# Side-chain replacements in an antibody Fv against a Lactobacillales protein

The target is a putative transcriptional regulator from Lactobacillales.

Target sequence: MFPERLKSLRLEANLTQKQVAEKLNMSQPAYQSWESGKRKPGEETLNKFANFFSVSIDYLLGKTDNRKSDEINLSEFEILYRKTSKNLTEQQKKDLEEVLKEVLIERQKLIEEKKKTGWN

Starting Fv, numbered sequentially along each chain: VH: QVQLVQSGAEVKKPGSSVKVSCKASGYLPRLYLISWVRQAPGQGLEWIGGIIYYFENPNYNAKFQGRVTITVDKSTTTAYMELSSLRSEDTAVYFCARTNNETPYSGMDVWGQGTTVTVSS VL: DIQMTQSPSSLSASVGDRVTITCKASQSVRDDLAWYQQKPGKAPKFLIYAAFYRASGVPDRFSGSGSGTDFTLTISSLQPEDFATYFCQQYYSDPFTFGQGTKLEIK

Computed backbone of the complex, before any changes:
Amino acid sequence: MFPERLKSLRLEANLTQKQVAEKLNMSQPAYQSWESGKRKPGEETLNKFANFFSVSIDYLLGKTDNRKSDEINLSEFEILYRKTSKNLTEQQKKDLEEVLKEVLIERQKLIEEKKKTGWN
Amino acid sequence: QVQLVQSGAEVKKPGSSVKVSCKASGYLPRLYLISWVRQAPGQGLEWIGGIIYYFENPNYNAKFQGRVTITVDKSTTTAYMELSSLRSEDTAVYFCARTNNETPYSGMDVWGQGTTVTVSS
Amino acid sequence: DIQMTQSPSSLSASVGDRVTITCKASQSVRDDLAWYQQKPGKAPKFLIYAAFYRASGVPDRFSGSGSGTDFTLTISSLQPEDFATYFCQQYYSDPFTFGQGTKLEIK
Repeated sequence: MFPERLKSLRLEANLTQKQVAEKLNMSQPAYQSWESGKRKPGEETLNKFANFFSVSIDYLLGKTDNRKSDEINLSEFEILYRKTSKNLTEQQKKDLEEVLKEVLIERQKLIEEKKKTGWN
Repeated sequence: QVQLVQSGAEVKKPGSSVKVSCKASGYLPRLYLISWVRQAPGQGLEWIGGIIYYFENPNYNAKFQGRVTITVDKSTTTAYMELSSLRSEDTAVYFCARTNNETPYSGMDVWGQGTTVTVSS
Repeated sequence: DIQMTQSPSSLSASVGDRVTITCKASQSVRDDLAWYQQKPGKAPKFLIYAAFYRASGVPDRFSGSGSGTDFTLTISSLQPEDFATYFCQQYYSDPFTFGQGTKLEIK
């Protein structure tokens, strides 16, 4: 999963292996070794790729199909929770948290679909 | 294509109550807020309160505390605002408006046509 | 309560003019600010949200800027249909509050 996902992310960005290597301050053969599966990435390497391609480590490792789904945007969550939690019972606040997680996951899926299908 | 359609104009005497309805003509997601906003003649806009559709739990501007009740009927997608102990100062156009609380970047994006309430003896 | 103060209260301008309306909050509302346009006898029309995003269908001559306490609505080249009253509104905390309005009249 990791080598295949890494390659897919690079191709989506319209970058060569050399270009990615240069942007990440590594040699092109070192980068190629990750994409070919000859080397397993450590935590530092995973963080570099996750940050560069704006995806989660779990996505890179194949633990999820959602590129950012395990990291709900906490600032958006806090904004929406503050707007909606007033005068709720404790049980309603728990329900609200689940609804907000669903809403933010759905919002993220729509944003990613829009990137894939068109820009207007 | 959501529209908010309000009930018709009302003429009321001081001390009485008025109940205004606001029907949504389309789908309302769970966290949408229906707000009530009034505008006295020649004056600005004043938020009265609002209700989140899913929870049916209203929040009020303290200025109207004890005189306002906001409710919703989910089966008809209709919100209601009842204002009691009416005074001449309550003469205004009353609007309902929705806010999309399913995005952090929101305002009152759809407004009803307004309901004129005249309080006179 | 967060008070919203608009300047000016009224303004006379000609078609083609660049118009600037300001809005000041009594405490930070971050980016939770909207602008509305209202014509006589009509409901307010949603113009700007999050201080600078245009609502659907709003012409690009309308722009919003600012954050925190100081906000601006700019109309880059005034059109005949832009003569109206403009309101800012904070939606950061309850009660939601509006500026007193800025009436834009034809000169």

All structures and outcomes here come from computational predictions of the interface, not from measurements.

1. In the model, do VH F55Y and N57V tighten or loosen the starting complex? Result: They tighten the modelled complex. In CDR-H2, Y55 keeps phenylalanine's packing against target L88, Q92, D95 and L96, and adds hydrogen bonds to D95 and the L96 backbone, as its hydroxyl allows. V57 trades a hydrogen bond to the target N87 backbone for packing against that residue. This variant becomes the template, the running best on which new variants are built and judged.

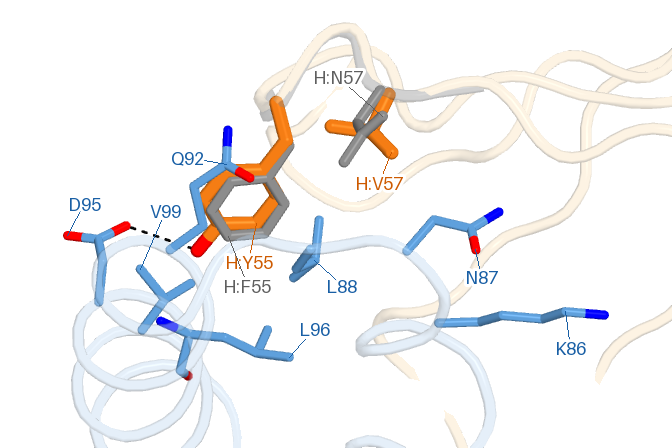
VH F55Y and N57V (old side chains gray, new orange) with target N87, L88, Q92, D95 and L96 (blue). Here and below, any dashes link polar atoms that lie close in one sampled model; a bond that most other predictions lack is treated as absent in the text.

2. Can I order VH R30Y with VL Y92D without expecting weaker binding? Result: No, predicted binding drops. In CDR-H1, R30 touches target V99 and forms a salt bridge with target E102, and tyrosine does neither. VL D92 gains a salt bridge to target R82, apparently too little compensation.

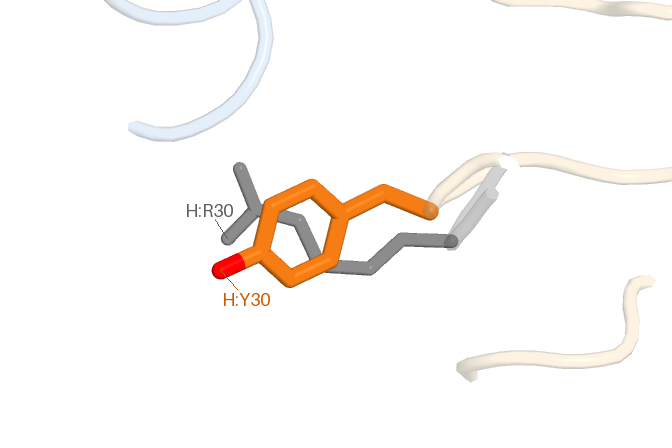
VH R30Y, with the template overlaid on the variant's pose.

3. Would VH Y55F, V57A, N101L and S106N disrupt modelled binding? Result: Yes, predicted binding is severely disrupted. No reliable pose emerges, so the new contacts are unknown. Removing the Y55 hydroxyl and shrinking V57 may weaken the hold around target L88, but neither replacement is isolated.

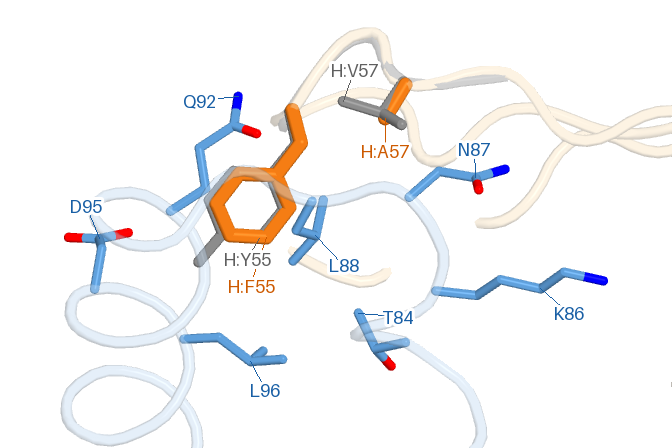
VH Y55F and V57A on the template's pose, with target N87, L88, D95 and L96.

4. Do VH Y54F, N59E, P104N and Y105F leave modelled binding intact? Result: No, they greatly impair predicted binding. In the template, VH N59 hydrogen-bonds to target N87, and VH P104 rests against target E76, I79 and L80. Asparagine may suit that partly nonpolar patch poorly, though the variant's placement is too uncertain to tell.

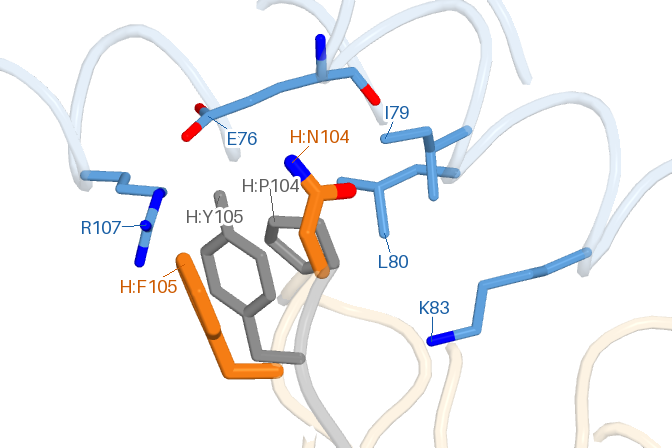
VH P104N and Y105F on the template's pose, with target E76, I79, L80 and R107.

5. If we make VH Y53V, do we lose predicted affinity? Result: No, we are predicted to gain it. Neither residue at this CDR-H2 position touches the target consistently, so direct contacts do not explain the gain. Elsewhere, VH N101 gains a hydrogen bond to target T84, while VH N59 loses its packing against target K86. This variant becomes the template.

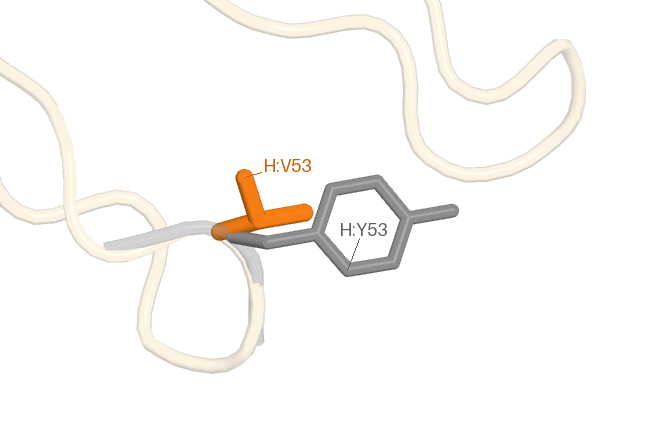
VH Y53V, with the earlier binder overlaid on the variant's pose.

6. In the model, do VH Y55H and T103W tighten or loosen the complex? Result: They loosen the modelled complex greatly. The smaller H55 keeps target L88 and hydrogen-bonds to the T84 backbone, but gives up Q92, D95 and L96, a plausible cause. In CDR-H3, W103 meets target R107, while the backbone hydrogen bond to target K83 disappears.

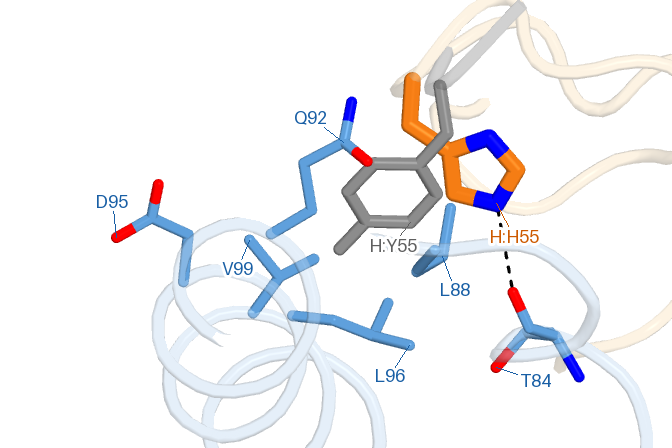
VH Y55H with target T84, L88, Q92, D95 and L96.

7. Can I order VH V57P and expect to keep binding? Result: No, predicted binding falls sharply. Valine lies against target N87 and L88, whereas the proline variant has no dependable pose. Proline restricts the backbone and lacks an amide hydrogen, so it may distort CDR-H2.

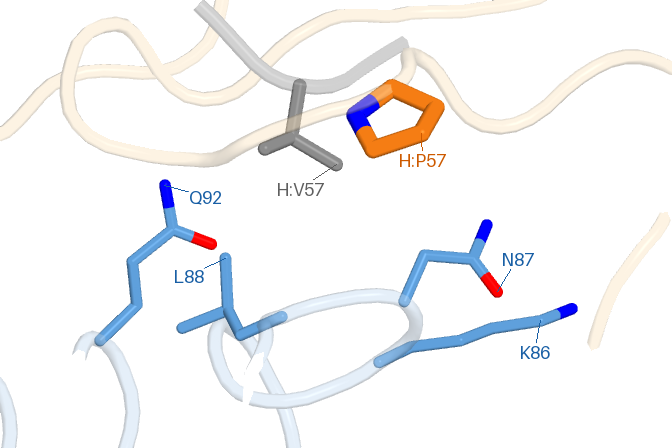
VH V57P on the template's pose, with target K86, N87, L88 and Q92.

8. Would VH P29S, V53Y, V57K and N101L disrupt modelled binding? Result: Yes, predicted binding suffers badly. VH positions 29 and 53 make no lasting target contact before or after. K57 keeps valine's partners and reaches target Q92, while L101 swaps the hydrogen bond to target T84 for packing against L80. The pose shifts, and undoing the helpful Y53V probably contributes to the loss.

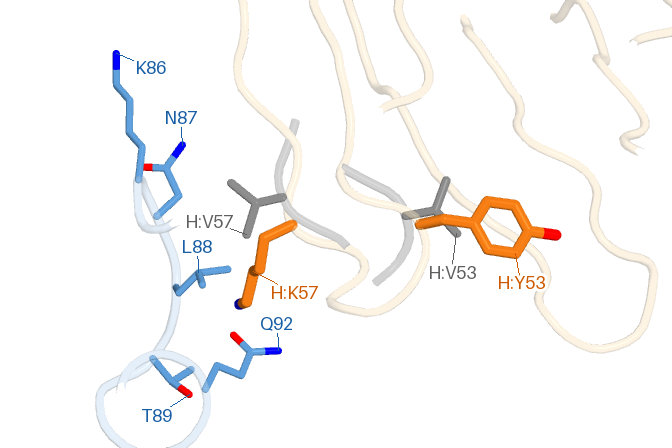
VH V57K and V53Y with target N87, L88 and Q92.

9. Do VH N101R and P104A with VL F52Y and R54K leave modelled binding intact? Result: Yes, predicted binding is essentially untouched. In a shifted pose, VH R101 loses the hydrogen bond to target T84, and VL Y52 leaves target L15, Q19 and K23. VH A104 keeps proline's packing and adds a backbone hydrogen bond to target E76, which may help offset those losses. The template stays.

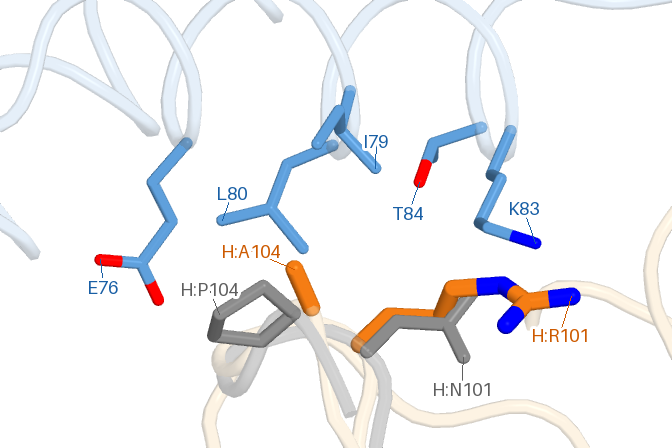
VH P104A and N101R, template overlaid, with target E76, I79, L80 and T84.

10. If we make VH N59D and S106Y with VL D31M and D32L, do we lose predicted affinity? Result: Yes, computed affinity falls. The pose moves, and VH D59 gains a salt bridge to target K86. However, the VL replacements remove salt bridges to target K23 and R82, and VH Y106 loses serine's hydrogen bond to target K83. These basic residues seem to prefer acidic or small polar partners.

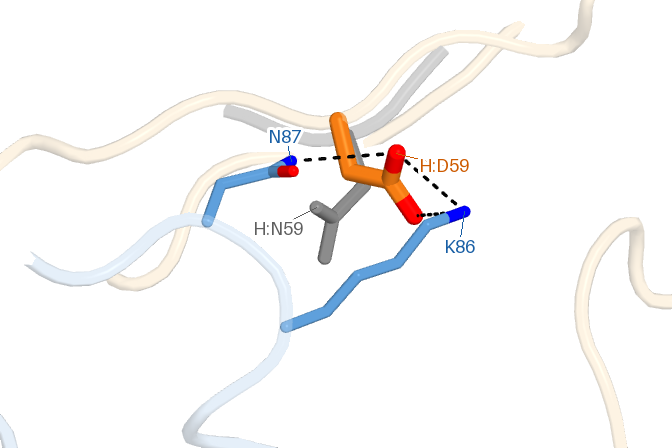
VH N59D, template overlaid, with target K86 and N87.

11. In the model, do VH N101L and VL R30S tighten or loosen the complex? Result: Neither; modelled binding is about the same, although the pose shifts. Serine removes a positive charge near target R82, while leucine forfeits the hydrogen bond to target T84 and only grazes the surface. The effects may cancel, and the template stays.

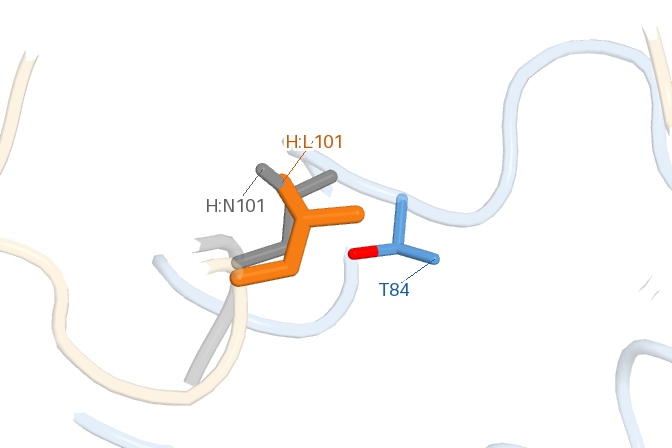
VH N101L, template overlaid, with target T84.

12. Can I order VH I52Y and Y55F without expecting weaker binding? Result: No, predicted binding drops steeply. VH Y52 keeps target T84 and adds packing and a hydrogen bond at K83. VH F55 retains the ring's packing but loses the hydrogen bonds to target D95 and L96. This points to the Y55 hydroxyl, though the bulkier Y52 could share the blame.

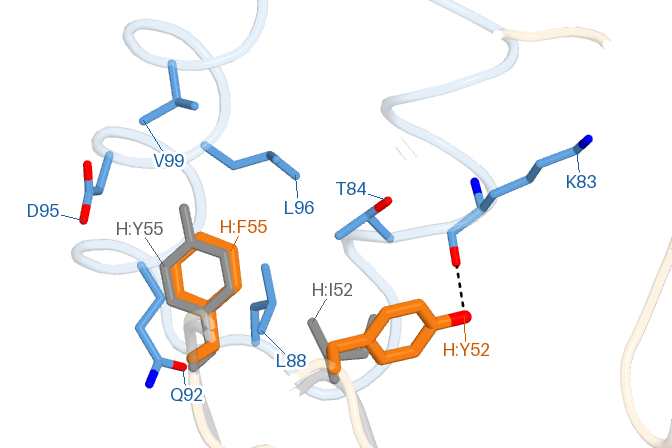
VH Y55F and I52Y with target K83, T84, D95 and L96.

13. Would VH L28T, L33S, N101Y and S106N disrupt modelled binding? Result: No, they enhance predicted binding. Y101 exchanges the hydrogen bond to target T84 for packing across L80, K83 and T84, a helical surface that may suit a broad ring. N106 preserves the hydrogen bond to target K83, which also gains a salt bridge from VL D32. VH positions 28 and 33 lack stable target contacts but could act indirectly. All four replacements enter the template together.

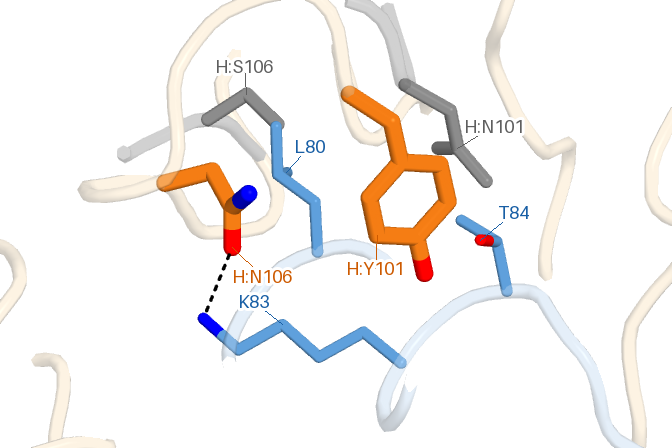
VH N101Y and S106N with target L80, K83 and T84.

14. Do VH E102M and P104L leave modelled binding intact? Result: No, predicted binding is heavily impaired. M102 touches target V103 as glutamate does. Proline fits against target E76, I79, L80 and R107, with a backbone hydrogen bond to K83, whereas leucine merely brushes E76 and R107. It may be too large for this spot.

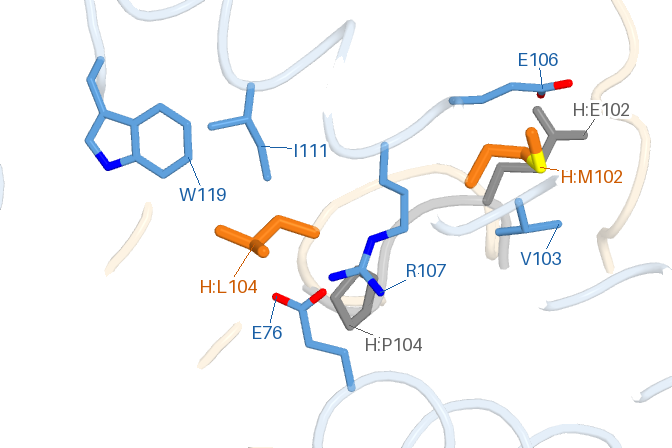
VH P104L and E102M, template overlaid, with target E76, V103 and R107.

15. If we make VH R30Y, Y55L and E102L with VL Y92E, do we lose predicted affinity? Result: Yes, computed affinity plunges. No trustworthy pose is available to explain it. Chemically, the variant gives up the charge that pairs VH R30 with target E102 and the hydroxyl that links VH Y55 to target D95, and both may matter.

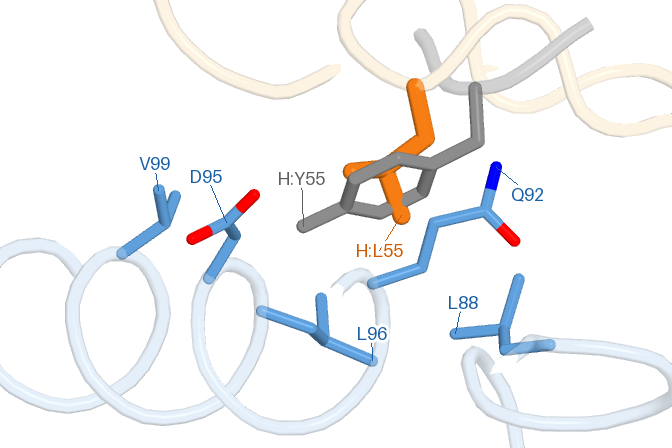
VH Y55L with target L88, Q92, D95 and L96.

16. In the model, do VH Y55L and P104D with VL F52V and Y92R tighten or loosen the complex? Result: The modelled complex is far looser, and its geometry is uncertain. Besides removing the Y55 ring, the variant would put aspartate near target E76 and arginine near target R82, so like charges may repel.

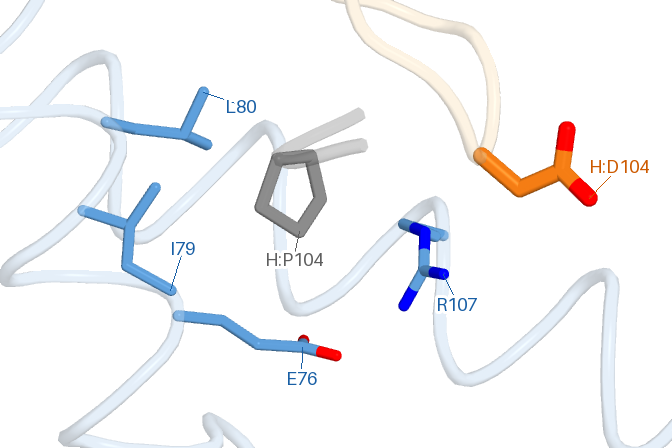
VH P104D on the template's pose, with target E76, I79, L80 and R107.

17. Can I order VL F52W and expect to keep binding? Result: Yes, predicted binding holds about steady. This CDR-L2 ring moves from target K23 to Q19 and E22, seemingly an even trade. The template stays.

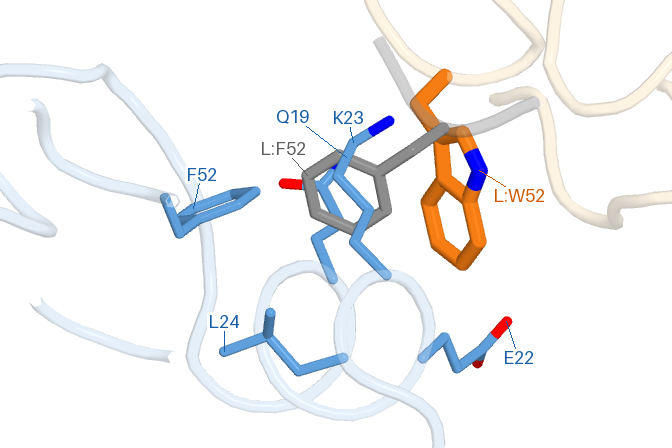
VL F52W with target Q19, E22 and K23.

The best design overall is variant 13, carrying VH L28T, L33S, Y53V, F55Y, N57V, N101Y and S106N with VL unchanged. It is predicted to bind far better than the start, with moderate confidence in its interface.

Final sequence: VH: QVQLVQSGAEVKKPGSSVKVSCKASGYTPRLYSISWVRQAPGQGLEWIGGIIVYYEVPNYNAKFQGRVTITVDKSTTTAYMELSSLRSEDTAVYFCARTNYETPYNGMDVWGQGTTVTVSS VL: DIQMTQSPSSLSASVGDRVTITCKASQSVRDDLAWYQQKPGKAPKFLIYAAFYRASGVPDRFSGSGSGTDFTLTISSLQPEDFATYFCQQYYSDPFTFGQGTKLEIK

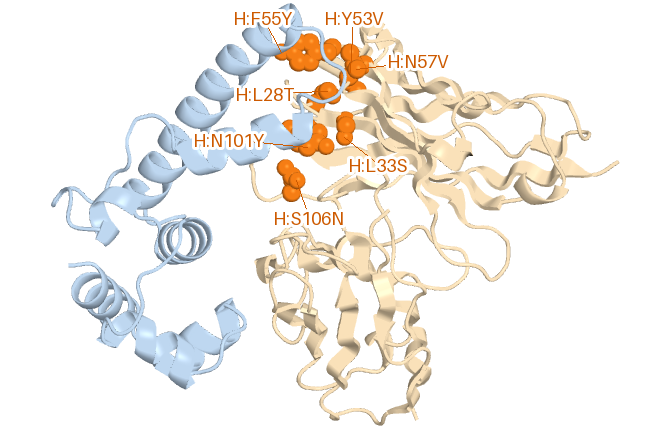
The whole final complex, with the target pale blue, the binder pale orange and side chains that differ from the start as orange spheres.

What does this target want from a binder? In CDR-H2, the predictions favor tyrosine at VH 55, packing against target L88, Q92, D95 and L96 and hydrogen-bonding to the last two, along with valines at VH 53 and 57. In CDR-H3, they favor a compact residue at VH 104 against target E76, I79 and L80, and apparently tyrosine at VH 101 with a small polar partner for target K83 at VH 106. They also favor keeping the salt bridges from VH R30 to target E102, VL D32 to target R82 and K83, and VL D94 to target K86.

The predictions argue directly against proline at VH 57. On evidence from combined replacements only, they also discourage replacing VH Y55, putting leucine, asparagine or aspartate at VH 104, placing a charge at VL 92, and removing the CDR-L1 aspartates.